The target is the association domain-containing protein of the calcium/calmodulin-dependent protein kinase II type from Chlamydomonas.

Target sequence: MIFSKNFTRNLSYQRSYQRRLQRISVLSRRDIVMANTEADIIAITQRLLNSISIGDYDTYKTLCAPDLTCFEPESAGHQVEGLDFHKYYFDHIDYSAAALARSQGQPLNLNTIVAPKVRILGSDAAVISYVRLTQKGGPNPVTAKAEETRIWEKRSGSWVLVHFHKSVS

Starting minibinder: NEELRQEIRMELLVAIDNARDAAFDTMMAAIAAIFSGQREAGGSELGERLEELKEKVVETYKKIKEALQKLAETVEETFPEQ

Here is the predicted structure of the unmutated complex.
């Protein structure tokens, strides 16, 4: 009787352990593909933000659909269509404060993705949302915070940005 | 004293930097509104006048930026860094 009870408890423990091992071993090919795609979306979003940080319009343009739409504080409530508005940003932003900060060892114009969430919508669409921290050079380097949602579409095997919304709170 | 001078220097340079950012944001907001108006106007005479207005907005921003840079230089001359 006592020996039988201890034996039963030992078998139950072994079965629970085996079930945990089976769950670990059943990671599907879909789970791996989804994780890789999510990592790719985070990486390409960071590449886009880096292009803004250093004023690299050529890279920015390559990552964007020509019919990109957005809302952002800089557009003052107007929906932006196409890339012409964004080109004005790159053409007229003053990078001199960032250059001075680099020479003094201060943070450059740096954009950081915080707490990203990626939603994969079928094979050709993804949504990413995150908090964006921007660190600018200058006499009092401050960190600015924004919230962003970006919609990526795969076109001809490449991800391009088709829409984003930026807010400041 | 030297600590007070450096505090005043920093406060003035921060205020000037903030003014430059506000001027840039104002230029971008005006450009966004003009682009919205051009979409409604199409290739009309109004659309052409809106293009000329964008050029004036950019010119005005550049003048403000230059004035703020000169003010920052005056602050640095008045309060040299130690």
């Amino acid at each position: 009787m006592i020996f039988s009870k201890n034996f039963t408890r030992n078998l139950s423990y072994q079965r629970s352990y085996q079930r945990r091992l089976q769950r670990i071993s059943v990671l599907s090919r879909r789970d791996i593909v989804m994780a890789n795609t999510e990592a790719d979306i985070i990486a390409i979003t960071q590449r886009l933000l880096n292009s803004i940080s250093i004023g690299d319009y050529d890279t920015y343009k390559t990552l964007c659909a020509p019919d990109l739409t957005c809302f952002e504080p800089e557009s003052a409530g107007h929906q932006v269509e196409g890339l012409d508005f964004h080109k004005y940003y790159f053409d007229h932003i003053d990078y001199s404060a960032a250059a001075l900060a680099r020479s003094q060892g201060q943070p450059l114009n740096l954009n950081t993705i915080v707490a990203p969430k990626v939603r994969i919508l079928g094979s050709d669409a993804a949504v990413i949302s995150y908090v964006r921290l921007t660190q600018k050079g200058g006499p009092n380097p401050v960190t600015a915070k924004a919230e962003e949602t970006r919609i990526w579409e795969k076109r001809s095997g490449s991800w391009v940005l088709v829409h984003f919304h930026k807010s400041v709170s | 004293n030297e600590e007070l001078r450096q505090e005043i220097r920093m406060e003035l340079l921060v205020a000037i930097d903030n003014a430059r950012d506000a001027a840039f944001d104002t230029m971008m907001a005006a450009i966004a509104a003009i682009f919205s108006g051009q979409r409604e106007a199409g290739g009309s005479e109004l659309g052409e006048r809106l293009e000329e207005l964008k050029e004036k907005v950019v010119e005005t921003y550049k003048k403000i930026k230059e004035a703020l840079q000169k003010l920052a230089e005056t602050v640095e001359e008045t309060f040299p860094e130690q």

All structures and binding outcomes here come from prediction, and none has been measured.

## Position 54

Phenylalanine in place of the binder's Lys54 is predicted to be strongly affinity-reducing. The lysine, on helix 2, only grazes target Tyr88, and so marginal a contact does not explain the drop. The variant cannot be placed reliably on the target, and the starting sequence remains the working design.

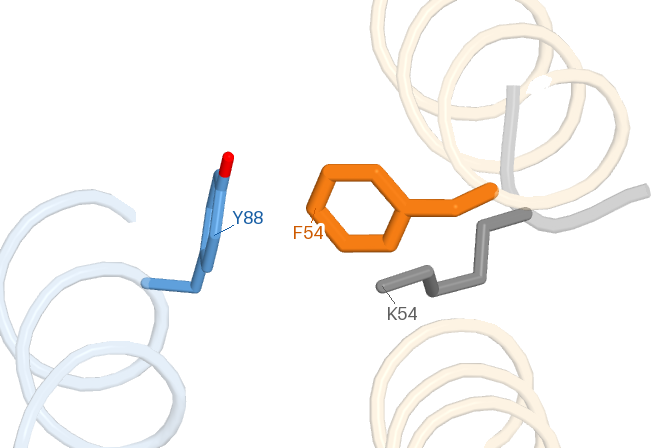
Phenylalanine (orange) in place of Lys54 (gray), with target Tyr88 (blue). In every panel, a dashed line is a polar contact in that particular model; the discussion ignores those that don't recur across predictions.

## Positions 17 and 39

With methionine in place of Asp17 and serine in place of Arg39, both on helix 1, predicted binding deteriorates. Methionine rests against target Pro139 as the aspartate does. Serine, however, gives up the arginine's salt bridge to target Glu81 and its hydrogen bond to the Gln79 backbone, probably the greater cost. Neither substitution is kept.

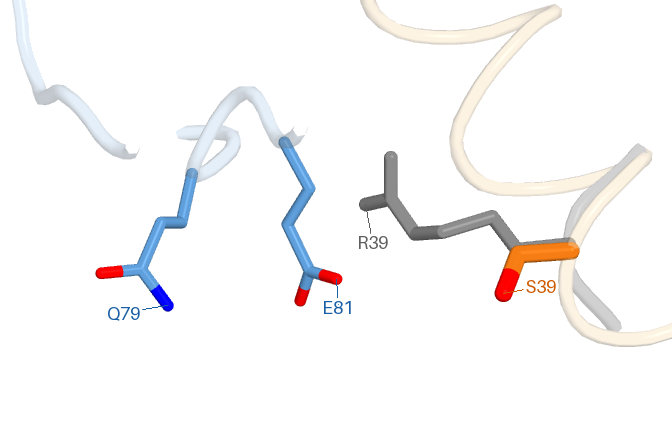
Serine in place of Arg39, with target Gln79 and Glu81.

## Position 31

The expected effect of valine in place of Ile31 is weaker binding. From helix 1, isoleucine reaches target Phe85 and Tyr88, whereas valine, one carbon smaller, reaches only Tyr88 and presumably covers the aromatic patch less well. The salt bridge from binder Arg20 to target Asp94 also disappears. Isoleucine stays.

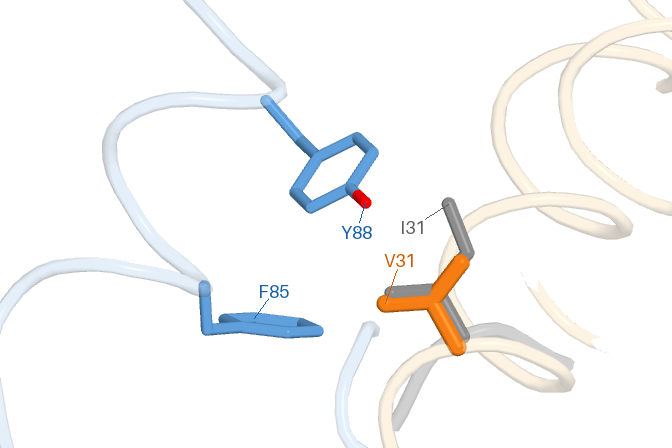
Valine in place of Ile31, with target Phe85 and Tyr88.

## Positions 28 and 39

Serine in place of both Met28 and Arg39 is computed to reduce affinity sharply. Met28 lies against target Phe85, Tyr88 and Tyr89, rings that a small polar side chain is ill suited to cover. Losing this along with the arginine's polar contacts may explain why no dependable complex emerges. The variant is dropped.

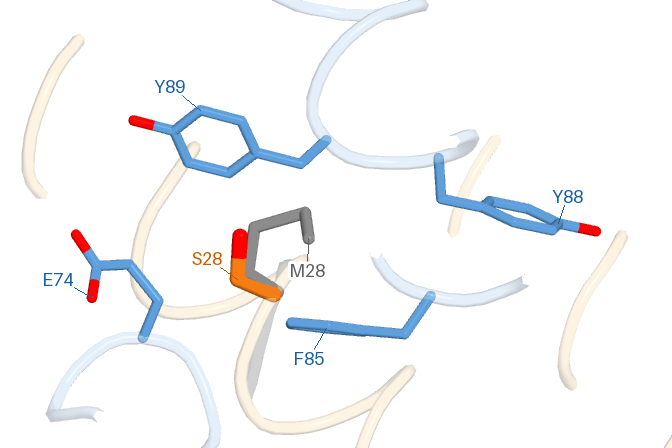
Serine in place of Met28, with target Glu74, Phe85, Tyr88 and Tyr89.

## Positions 32 and 35

Modelled binding declines with leucine in place of Ala32 and isoleucine in place of Phe35. Leucine adds target His78 to the alanine's contacts with Ser75 and Phe85, but the branched isoleucine loses the ring's hold on target Asp84, Phe85 and Tyr88. The binder shifts, its Arg20 trading target Asp94 for His92 while Met27 and Ser36 lose their packing. Either substitution could be responsible, and neither is retained.

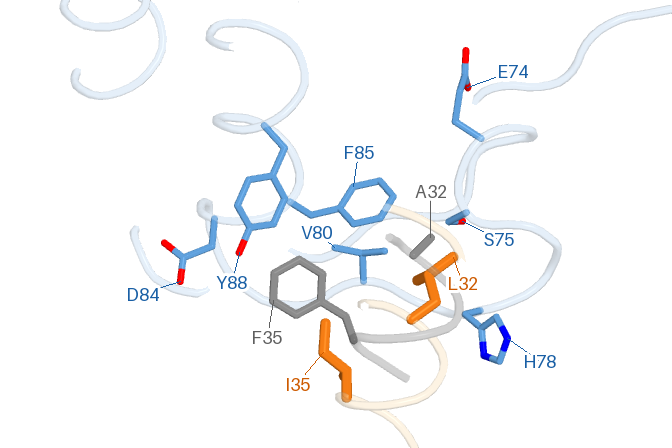
Leucine in place of Ala32 and isoleucine in place of Phe35, with target residues including Ser75, His78, Asp84, Phe85 and Tyr88.

## Positions 24 and 54

Glutamine in place of Phe24, with arginine in place of Lys54, is expected to make binding much weaker. The phenylalanine nestles among target Tyr89, His92 and Ile93, while the polar glutamine only brushes Ile93. New hydrogen bonds, from binder Arg54 to target Tyr88 and from binder Asn18 to target Asn140, apparently cannot repay the lost packing. The working design stands.

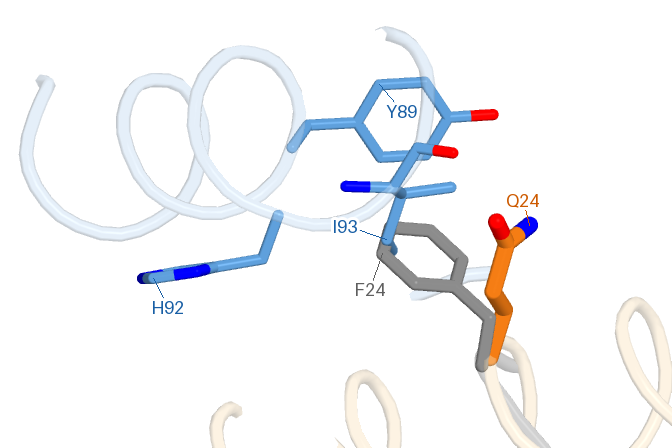
Glutamine in place of Phe24, with target Tyr89, His92 and Ile93.

## Positions 24 and 58

The variant with methionine in place of Phe24 and isoleucine in place of Val58 is predicted to be affinity-reducing. Methionine keeps target Tyr89 and His92 but misses Ile93, and on helix 2 isoleucine keeps target Tyr88 but leaves His92. These losses seem to outweigh contacts gained elsewhere, so both substitutions are set aside.

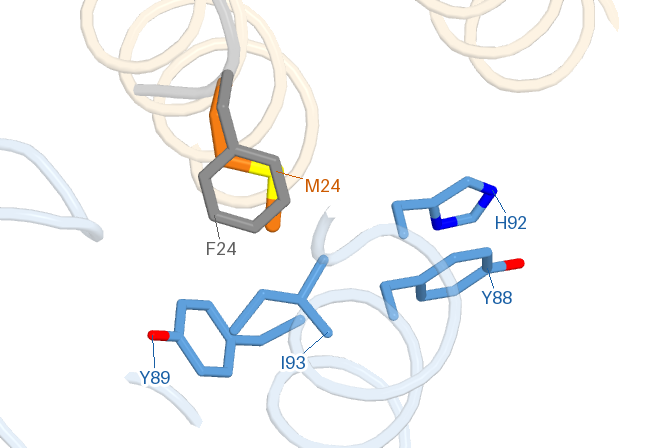
Methionine in place of Phe24, with target Tyr88, Tyr89, His92 and Ile93.

## Positions 10 and 27

With glutamine in place of Met10 and phenylalanine in place of Met27, predicted binding improves. Glutamine exchanges packing against target Pro139 for a hydrogen bond to its backbone, and phenylalanine offers target His92 a rigid ring instead of a flexible chain. Binder Asp17 also gains a salt bridge to target Lys136, and binder Lys65 a hydrogen bond to the His92 backbone. The credit cannot be divided, and both substitutions enter the working design.

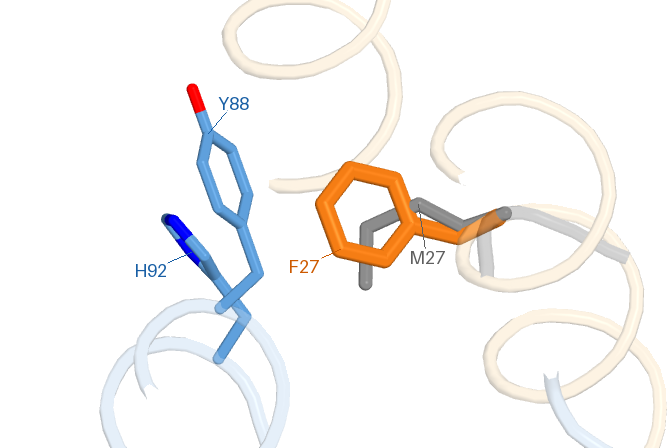
Phenylalanine in place of Met27, with target Tyr88 and His92.

## Positions 13 and 61

The computed effect of tryptophan in place of Leu13 and glutamine in place of Tyr61 is weaker binding. Tryptophan still meets target Pro139, but binder Asp17 no longer does. On helix 2, glutamine scarcely reaches target His92, against which the tyrosine ring sits. Either loss could matter, and the pair is discarded.

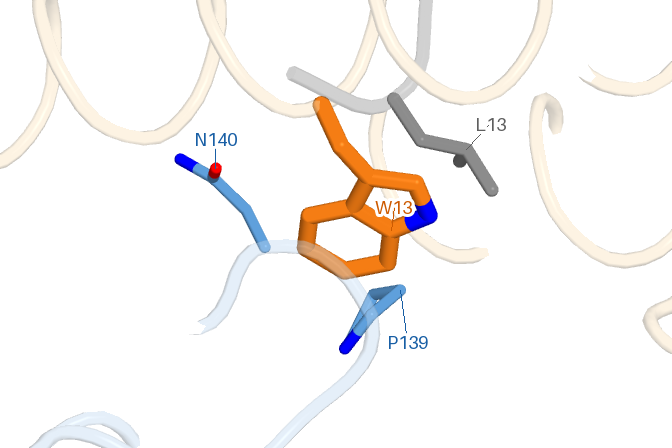
Tryptophan in place of Leu13, with target Pro139 and Asn140.

## Position 35

Methionine in place of Phe35 is predicted to be affinity-enhancing. Both side chains touch target Asp84, Phe85 and Tyr88, so the contacts alone do not explain the gain. Perhaps a long, flexible chain fits more comfortably than the ring while keeping the reach that isoleucine lacks. Met35 is carried forward.

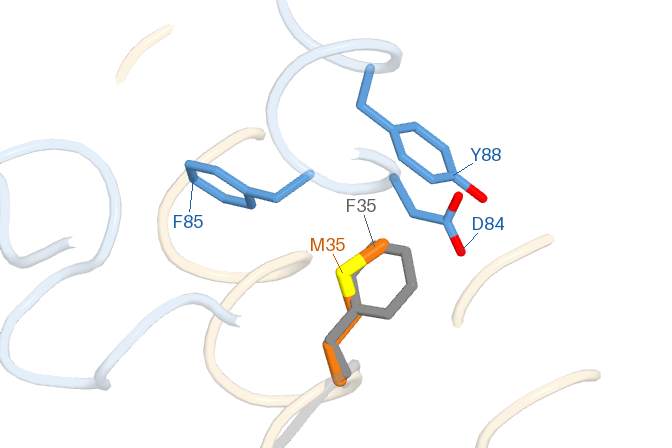
Methionine in place of Phe35, with target Asp84, Phe85 and Tyr88.

## Position 32

Modelled binding deteriorates with tyrosine in place of Ala32. The ring adds target Val80 to Ser75, His78 and Phe85, but binder Ser36 loses His78 and binder Arg39 loses its hydrogen bond to target Gln79. Binder Asp25 also comes close to the like charge of target Glu74. As with leucine, bulk here appears to disturb the neighbours, so alanine stays.

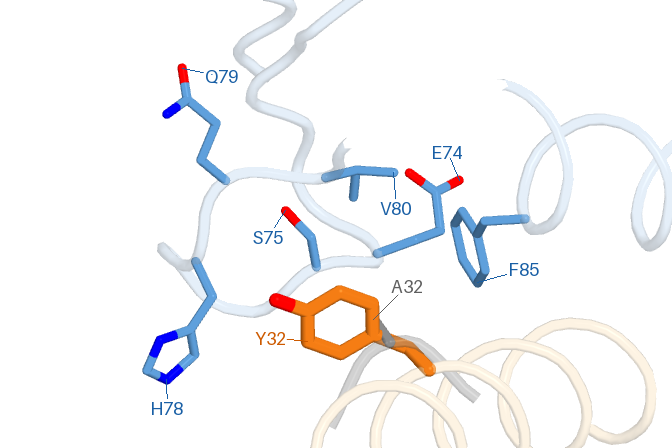
Tyrosine in place of Ala32, with target Glu74, Ser75, His78, Gln79, Val80 and Phe85.

## Positions 22 and 25

Glutamate in place of Ala22, with methionine in place of Asp25, is expected to strengthen binding. Neither original residue makes a lasting target contact, nor does the glutamate. Met25, though, settles against target Pro73 and Glu74, and binder Met28 now reaches Glu74 too. Replacing an acid near Glu74 with nonpolar packing is the plausible cause, although it is not tested alone. Both join the working design.

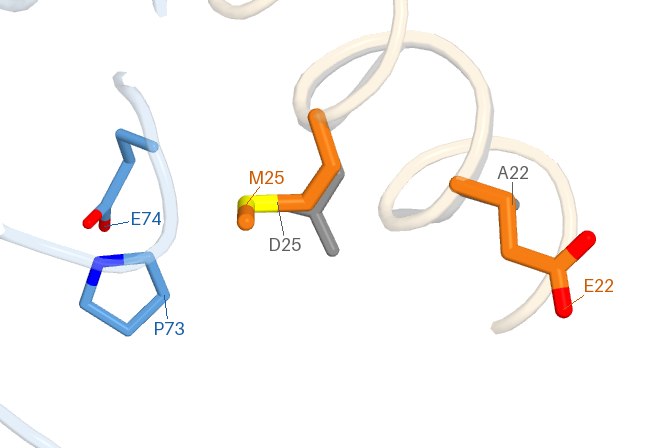
Methionine in place of Asp25 and glutamate in place of Ala22, with target Pro73 and Glu74.

## Position 20

Glutamate in place of Arg20 is computed to lower affinity. The arginine forms a salt bridge with target Asp94, whereas glutamate, which that aspartate should repel, finds no stable partner. The hydrogen bond from binder Ser36 to target His78 goes as well. Arginine is retained.

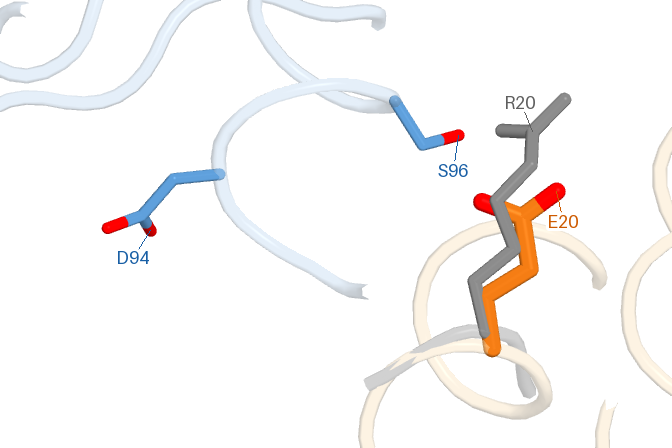
Glutamate in place of Arg20, with target Asp94 and Ser96.

## Position 17

With serine in place of Asp17, predicted binding remains comparable. Serine gives up the salt bridge to target Lys136 and the packing against Pro139, only skimming that proline and Asn140. The bridge seems dispensable, perhaps because binder Asp21 also pairs with Lys136. The working design keeps its aspartate.

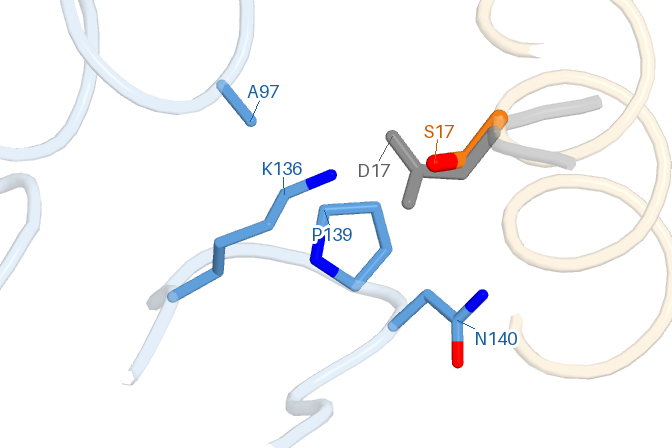
Serine in place of Asp17, with target Ala97, Lys136, Pro139 and Asn140.

## Position 29

The expected effect of aspartate in place of Ala29 is far weaker binding. The alanine's backbone hydrogen-bonds to that of target Glu74, so the chains approach closely here. Aspartate probably brings both crowding and charge repulsion, though there is no trustworthy bound structure to confirm it. The substitution is rejected.

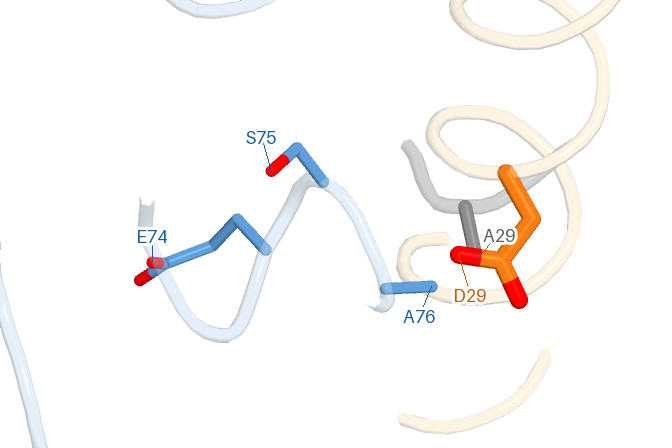
Aspartate in place of Ala29, with target Glu74, Ser75 and Ala76.

## Positions 14 and 58

Isoleucine in place of Val14, with leucine in place of Val58, is predicted to be affinity-neutral. Position 14 keeps target Pro139 and Asn140. Position 58 moves from target Tyr88 to His92, while binder Phe27 picks up Tyr88 and binder Ser36 loses its hydrogen bond to target His78. The exchanges appear to cancel, and neither substitution is adopted.

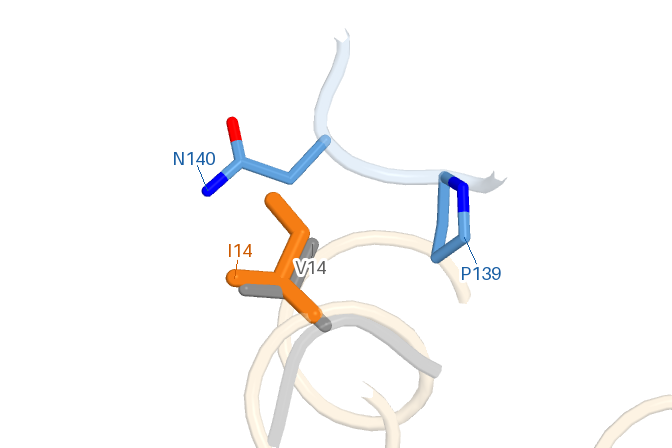
Isoleucine in place of Val14, with target Pro139 and Asn140.

## What the target wants

The best design carries Gln10, Glu22, Met25, Phe27 and Met35. It is predicted to bind far better than the starting minibinder, with a confidently modelled interface.

Final sequence: NEELRQEIRQELLVAIDNARDEAFMTFMAAIAAIMSGQREAGGSELGERLEELKEKVVETYKKIKEALQKLAETVEETFPEQ

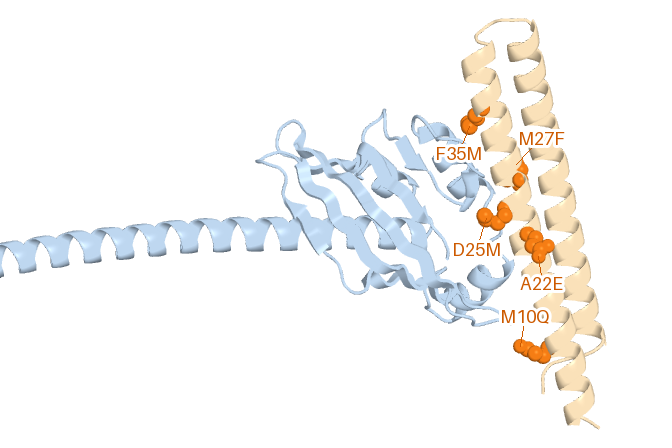
The final complex, with the target pale blue, the binder pale orange and the side chains that differ from the start as orange spheres.

The predictions favor a hydrophobic face on helix 1 laid over the target's Phe85, Tyr88, Tyr89 and His92. On the binder, that means aromatic rings at 24 and 27, methionine at 28 and 35, and isoleucine at 31, with Met25 extending the face to target Pro73 and Glu74. Positions 29 and 32 do best as alanine. Around this core, the favored design pairs Arg20, Asp21 and Arg39 with target Asp94, Lys136 and Glu81, respectively, and Gln10 with the target's Pro139 backbone. Helix 2 supports it through Lys54, Val58, Tyr61 and Lys65.

The models tolerate serine at 17 and a conservative paired change at 14 and 58. They argue against shortened or polar side chains in the core, bulk at 32, phenylalanine at 54, and acids at 20 or 29, where the target presents acids of its own.